User: An arginine on a loop sits at the binding site of Ts37, a putative sodium channel toxin from the scorpion Tityus serrulatus. How does this nanobody meet it?

Target: SRDGFLLDRNFCRIKCSFLGSNSMCADRCTVLGASAGHCNNYACFCTDLRDRVKIWGDSVRCRKP

Starting binder: DVQLVESGGGLVQPGGSLRLSCAASGFTISTSPMGWFRQAPGKEREFIGAISGNGDSAYYADSEQGRFTISRDNSKNTLYLQMNSLRPEDTAVYYCAKDGDIPVFVIHPSDYAYWGQGTLVTVSS

Co-folded model of the target and the binder:
Amino acid sequence: SRDGFLLDRNFCRIKCSFLGSNSMCADRCTVLGASAGHCNNYACFCTDLRDRVKIWGDSVRCRKP
Amino acid sequence: DVQLVESGGGLVQPGGSLRLSCAASGFTISTSPMGWFRQAPGKEREFIGAISGNGDSAYYADSEQGRFTISRDNSKNTLYLQMNSLRPEDTAVYYCAKDGDIPVFVIHPSDYAYWGQGTLVTVSS
Repeated sequence: SRDGFLLDRNFCRIKCSFLGSNSMCADRCTVLGASAGHCNNYACFCTDLRDRVKIWGDSVRCRKP
Repeated sequence: DVQLVESGGGLVQPGGSLRLSCAASGFTISTSPMGWFRQAPGKEREFIGAISGNGDSAYYADSEQGRFTISRDNSKNTLYLQMNSLRPEDTAVYYCAKDGDIPVFVIHPSDYAYWGQGTLVTVSS
């Protein structure tokens, strides 16, 4: 398993704020099989992701238009 | 209805190249992440790579980086896989797939909702 920041459908970190965003982050993490999720430094962070899930810091390029 | 139709498979010699196409209907590919997978006989479906929703990025499985290129033509609603330097171990049925509109990047087959019928690529001398 691995912990880390989730990537969105454009390969970028999922932005969040503390106003209600923890439940959003937890929901996104659960979709990927994580045990927990929360907003950390304005990005969604998951714990206990499966090893095959790509996270921030892997060889994945975030390019926003 | 979402439909995906792969084409371009065939017999090719080792070292050769092949371009696969994936014609999409029922949705607009210019806003949707899409992936390429393959399944060799007796094996599970293997992720090859994906193009991001906005099309600005592609991610490739580590073993395929450099030989394969994913692109799309939004005007034709068609996704492509360019395969170069083909080897016998690339022999497989190749599938394109659309995610299930999950707001996260996914690479596992169970997170892709729509699949084509597949196109067979055979690499043999």

Advisor: That is target Arg9, numbering sequentially along each chain, and it forms salt bridges with binder Asp99 and Asp101 in CDR3. CDR3 also reaches the target's helix at Arg28 and Leu32, while CDR2 lies against target loop residues Asn10 and Phe11. All structures and binding effects here are computed, not measured. Each mutant is built on and compared with the best design so far, called the reference.

User: Could F105E cost the binder some of its grip?

Advisor: Yes, the predicted grip loosens. Phe105 in CDR3 rests against target Leu7, Phe11 and Lys54, with a backbone hydrogen bond to Leu7. Glutamate yields no reliable pose, probably because a charged group suits this largely greasy patch poorly.

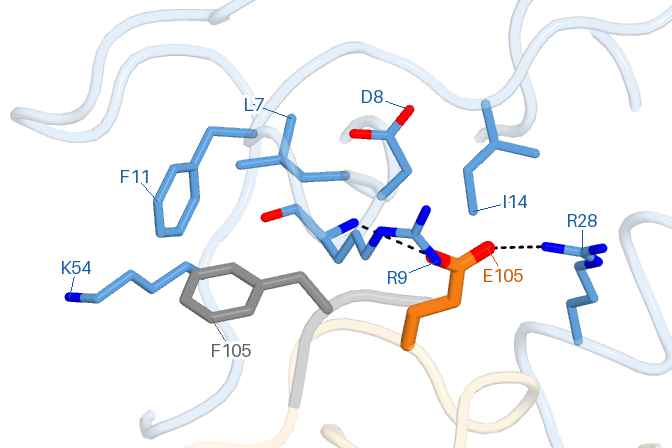
F105E, with the old side chain gray, the new one orange, and target residues including Leu7, Phe11 and Lys54 blue. The close-ups each come from a single predicted structure, whose polar contacts are dashed; only those that persist from model to model count as bonds in the text.

User: Is binding lost with S52A, Y59G and P103A?

Advisor: Yes, predicted binding declines. In the reference, binder Ser52 touches target Asn10 and Phe11, binder Tyr59 covers target Phe11, Lys54, Ser59 and Val60, and binder Pro103 meets target Arg28. All three side chains shrink and the mutant cannot be placed confidently, so no single substitution takes the blame.

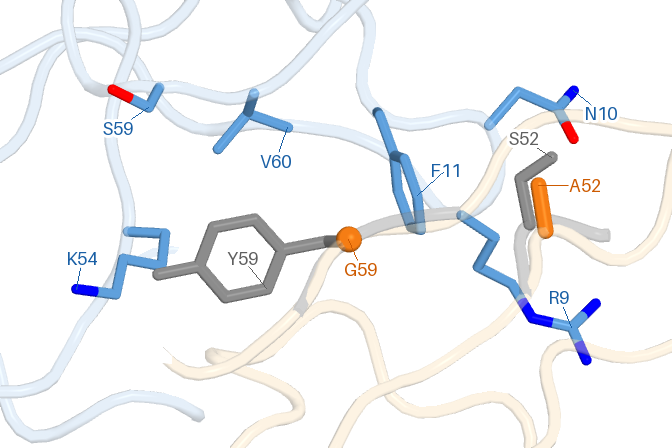
Y59G and S52A, laid onto the reference pose, near target Asn10, Phe11 and Lys54.

User: Claim: the mutant with S32A, P33L and P103D binds better than the reference. Agree or disagree?

Advisor: Agree, it is predicted to bind better and becomes the reference. In CDR1, Ala32 loses serine's faint contact with target Arg9, and Leu33 grazes target Arg9 and Phe11 where proline leaned on Arg9. Binder Asp103 trades proline's contact with target Arg28 for a salt bridge to Arg9, while binder Asp99 loses its own bridge. Which substitution helps is unresolved.

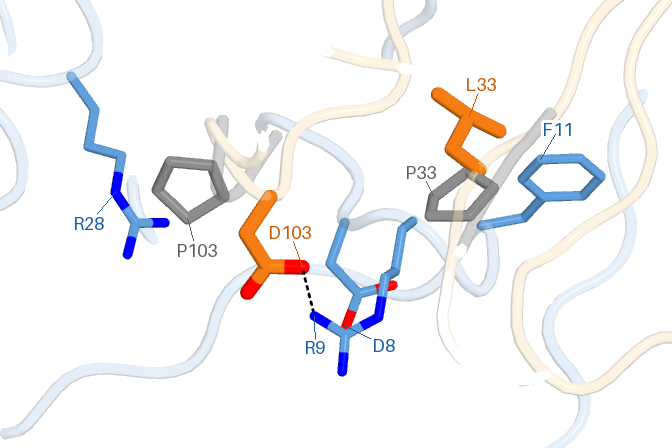
P103D and P33L beside target Arg9, Phe11 and Arg28.

User: Would the binder bind better or worse after A58L?

Advisor: Worse, by the prediction. Alanine and leucine at this CDR2 position both only brush target Phe11, and binder Asp99 regains its bridge to target Arg9. The contacts do not explain the decline.

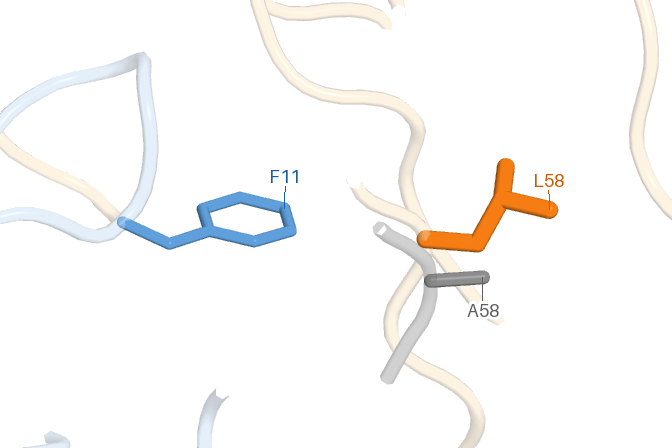
A58L beside target Phe11.

User: True or false: with Y59D, the binder no longer binds as well as the reference.

Advisor: True, it is expected to bind far less well. Tyr59 in CDR2 lies against target Phe11, Lys54 and Val60 and hydrogen-bonds to that lysine. Aspartate gives no dependable pose, which suggests that a negative charge near the lysine cannot replace a broad aromatic ring.

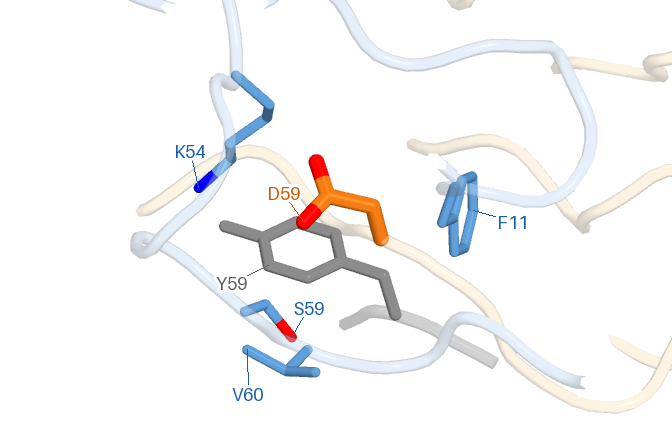
Y59D among target Phe11, Lys54, Ser59 and Val60.

User: Do G53A, F105L and V106M reduce how well the binder holds on?

Advisor: Yes, the modelled hold is reduced. Binder Ala53 adds contact with target Arg9, and binder Met106 presses on target Leu32, Arg52 and Val53, which valine only skims. But binder Leu105 falls short of target Val60, and binder Tyr59 and Ile107 lose, respectively, a hydrogen bond and packing with target Lys54. These losses may outweigh the gains, though no substitution is isolated.

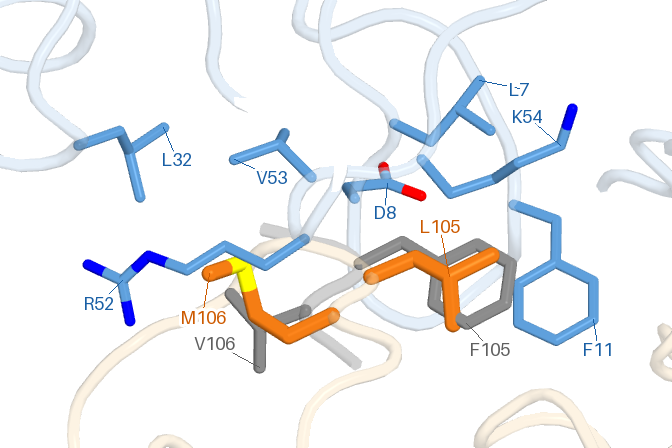
F105L and V106M near target Leu7, Phe11, Leu32, Arg52 and Lys54.

User: Could G53Q cost the binder some grip?

Advisor: No, the computed grip tightens, and this mutant becomes the reference. Gln53 in CDR2 keeps glycine's backbone hydrogen bonds to target Arg9 and Asn10, adding packing and another hydrogen bond to Arg9. Binder Asp99 and Asp101 also gain salt bridges to it. Having a side chain against the arginine plausibly helps.

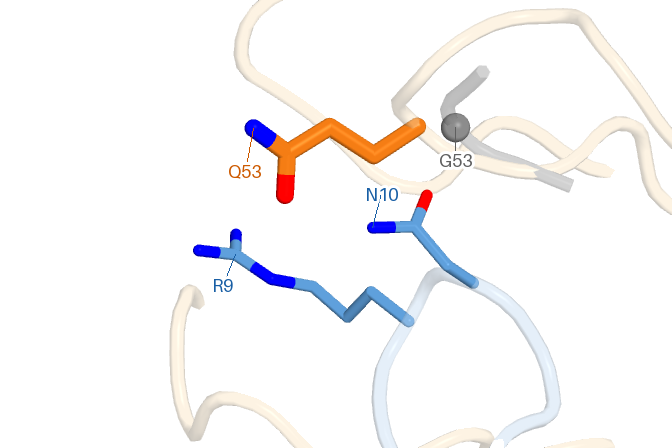
G53Q beside target Arg9 and Asn10.

User: Is binding lost with F105I?

Advisor: Yes, predicted binding falls steeply. Binder Phe105 spans target Leu7, Phe11, Lys54 and Val60, whereas the isoleucine mutant has no convincing placement. Being hydrophobic seems insufficient here, since a shorter, branched side chain probably cannot cover what the flat ring does.

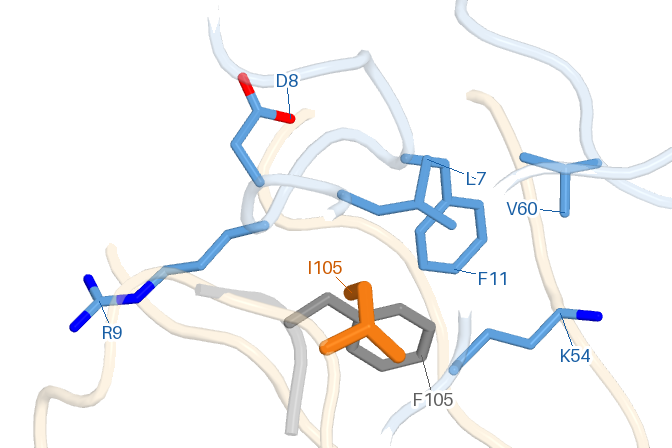
F105I among target Leu7, Phe11, Lys54 and Val60.

User: Claim: N54H makes a better binder than the reference. Agree or disagree?

Advisor: Disagree; it is predicted to be about equal, so binder Asn54 stays. Histidine at this CDR2 position keeps the backbone hydrogen bond and packing with target Asn10. It also reaches target Pro65, but binder Ser57 loses contact with target Phe11, perhaps an even trade.

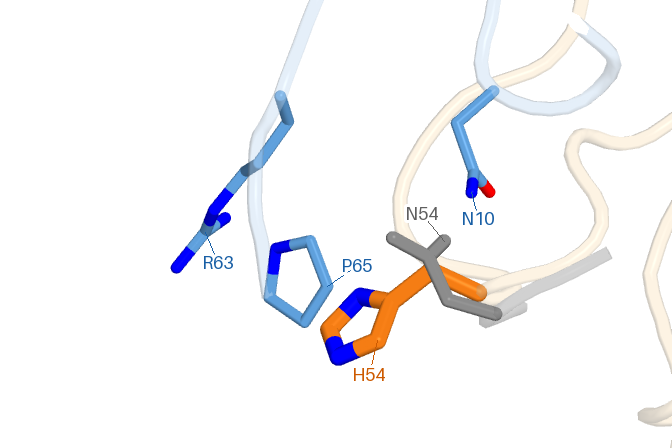
N54H near target Asn10, Arg63 and Pro65.

User: Would binding be better or worse after D103Q, F105M and H108Q?

Advisor: Far worse, as modelled. These CDR3 substitutions remove the charge pairing with target Arg9, the ring against target Leu7 and Phe11, and the histidine resting on target Arg52. No trustworthy pose emerges, and their separate costs are unknown.

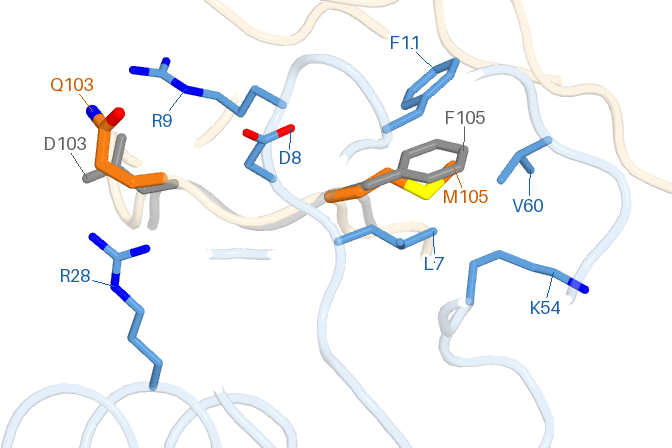
F105M and D103Q near target Leu7, Arg9, Phe11 and Arg28.

User: True or false: with T31S, Q53A and D103I, the binder falls behind the reference.

Advisor: True, it is predicted to bind much less well. All three binder positions border target Arg9: Thr31 lightly, Gln53 through packing and hydrogen bonds, and Asp103 through a salt bridge. Disturbing them together may unsettle the arginine, but there is no reliable structure to show it.

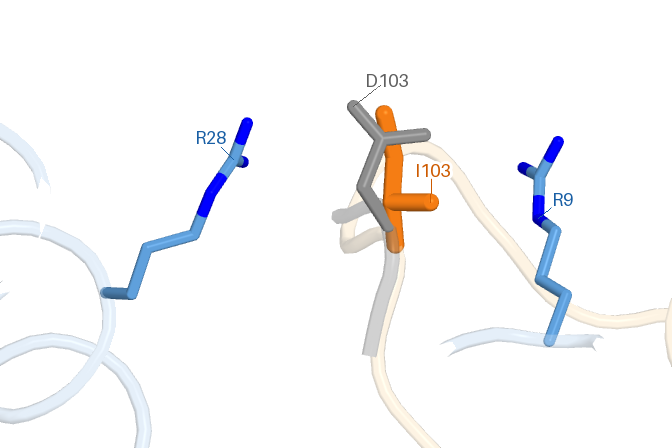
D103I beside target Arg9 and Arg28.

User: Does A58Y reduce the binder's hold?

Advisor: No, the predicted hold becomes firmer, and Tyr58 joins the reference. Like alanine, it hardly touches target Phe11, and neighbouring binder Tyr59 loses contact with target Ser59. The contacts leave this gain unexplained.

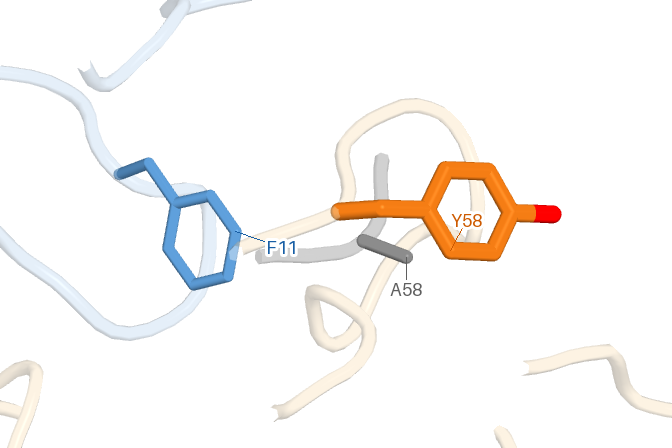
A58Y beside target Phe11.

User: Could T31S, D56N and V104I cost some grip?

Advisor: No, the computed grip stays about as before, and the reference stands. Binder Ser31 grazes target Arg9 as threonine does, and binder Asn56 adds a hydrogen bond to the backbone of target Arg63. Binder Ile104 keeps valine's contact with target Leu32, exchanging target Leu6 for Arg28 and Val53. As a set, these conservative substitutions appear tolerated.

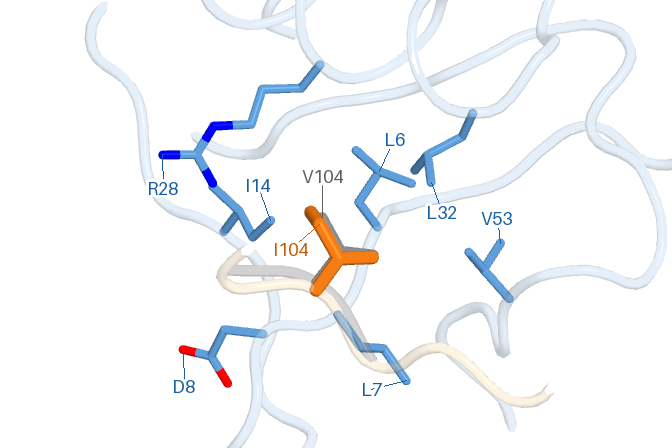
V104I among target Leu6, Arg28, Leu32 and Val53.

User: Is binding lost with Q53A alone?

Advisor: No, predicted binding is preserved, though the reference keeps Gln53. In this reference the glutamine already lacks its extra hydrogen bond to target Arg9. Alanine matches its packing on Arg9 and its backbone bonds to target Arg9 and Asn10, so a small side chain seems enough.

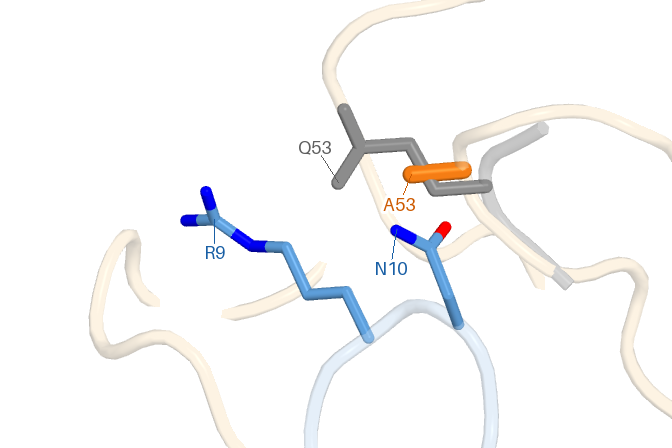
Q53A beside target Arg9 and Asn10.

User: Claim: Q53I, V106A and I107T together improve on the reference. Agree or disagree?

Advisor: Disagree; the mutant is expected to bind far worse. Binder Ile53 keeps glutamine's contacts, and binder Ala106, like valine, just brushes target Leu32. Binder Thr107 loses isoleucine's packing on target Lys54 and only skims target Arg52. Less hydrophobic bulk in CDR3 may contribute, but the three effects cannot be separated.

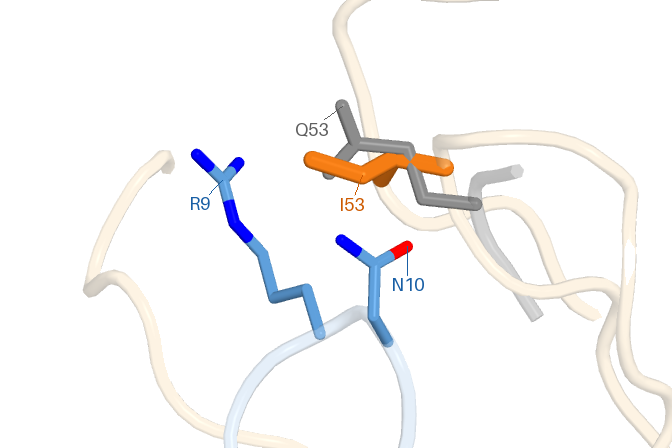
Q53I beside target Arg9 and Asn10.

User: Would the binder bind better or worse after D103P?

Advisor: Better, by the prediction, so the starting proline returns to the reference. Binder Asp103 by now has no salt bridge, only glancing contacts, whereas proline sits against target Arg9 and Arg28. Binder Gly100 gains a backbone hydrogen bond to that Arg9, and binder Ile102 meets that Arg28. Proline's rigid ring may shape CDR3 favorably, which hints that the earlier gain alongside P103D comes from CDR1.

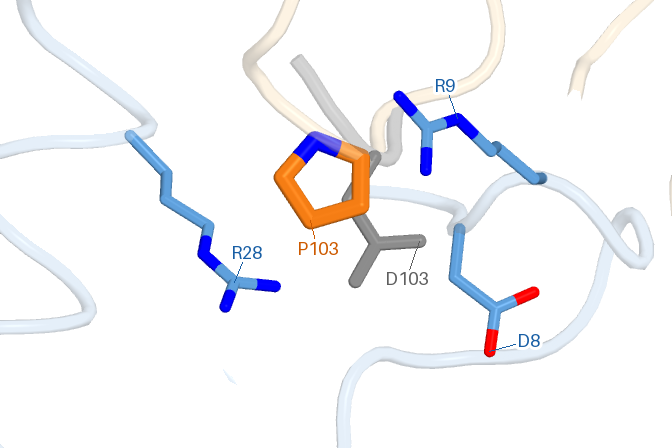
D103P near target Asp8, Arg9 and Arg28.

User: True or false: with D99A, the binder no longer binds as well as the reference.

Advisor: True, modelled binding is far weaker. Asp99 in CDR3 forms a salt bridge with target Arg9, which alanine cannot do, and the mutant has no dependable pose. That charge pair probably anchors the loop.

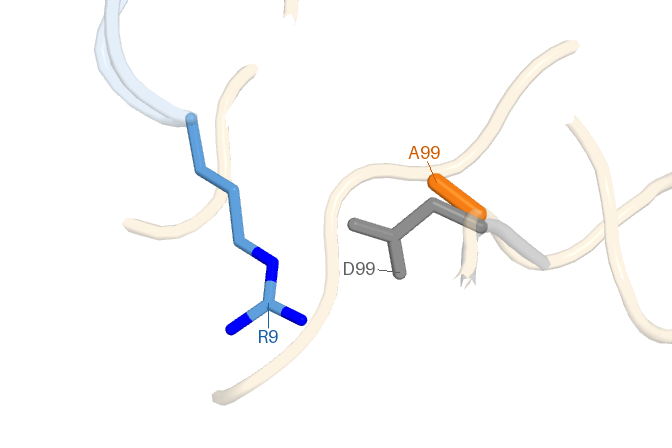
D99A, laid onto the reference pose, beside target Arg9.

User: Do S57P, P103D and F105L reduce the hold?

Advisor: Yes, the predicted hold is greatly reduced. Binder Ser57 touches target Phe11 and hydrogen-bonds to the backbone of target Arg61 and Arg63, and proline has no donor for such bonds. The other substitutions remove the binder's rings from target Arg9 and Arg28 and from the patch around target Leu7. The mutant's placement is uncertain, and any of the three could contribute.

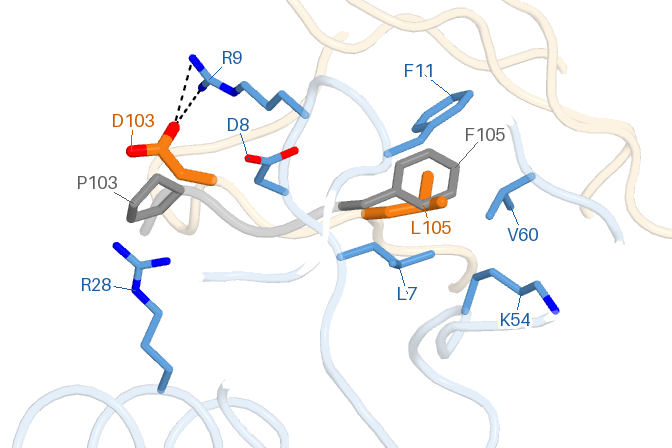
F105L and P103D near target Leu7, Arg9, Phe11 and Arg28.

User: Which design ranks highest overall?

Advisor: The one carrying S32A, P33L, G53Q and A58Y, with Pro103 as at the start. It is predicted to bind far better than the starting binder, with a confidently modelled interface.

Final binder: DVQLVESGGGLVQPGGSLRLSCAASGFTISTALMGWFRQAPGKEREFIGAISQNGDSYYYADSEQGRFTISRDNSKNTLYLQMNSLRPEDTAVYYCAKDGDIPVFVIHPSDYAYWGQGTLVTVSS

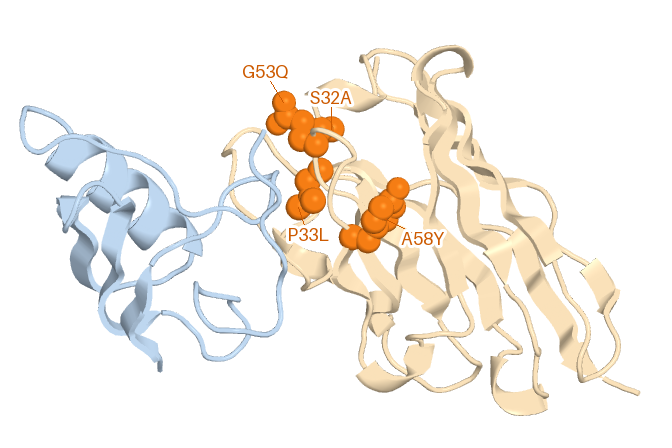
The whole final complex, with the target pale blue, the binder pale orange, and side chains that differ from the start as orange spheres.

User: What does this target want from a binder?

Advisor: The predictions favor surrounding target Arg9 with a negative charge from binder Asp99, packing from Pro103 and Leu33, and backbone hydrogen bonds from positions 53 and 100. At binder position 53, glutamine beats glycine and alanine does about as well as glutamine.

They also favor two aromatic rings, binder Tyr59 and Phe105, over target Phe11, Lys54 and Val60. Hydrophobic binder residues Ile102 and Val104 meet the target's helix, and binder Ile107 lies along target Lys54. Tyrosine is preferred at binder position 58 and leucine is disfavored, for reasons the contacts do not show.

The substitutions to avoid, by these predictions, are those that strip the charge from binder Asp99 or replace either aromatic ring with a smaller or acidic side chain.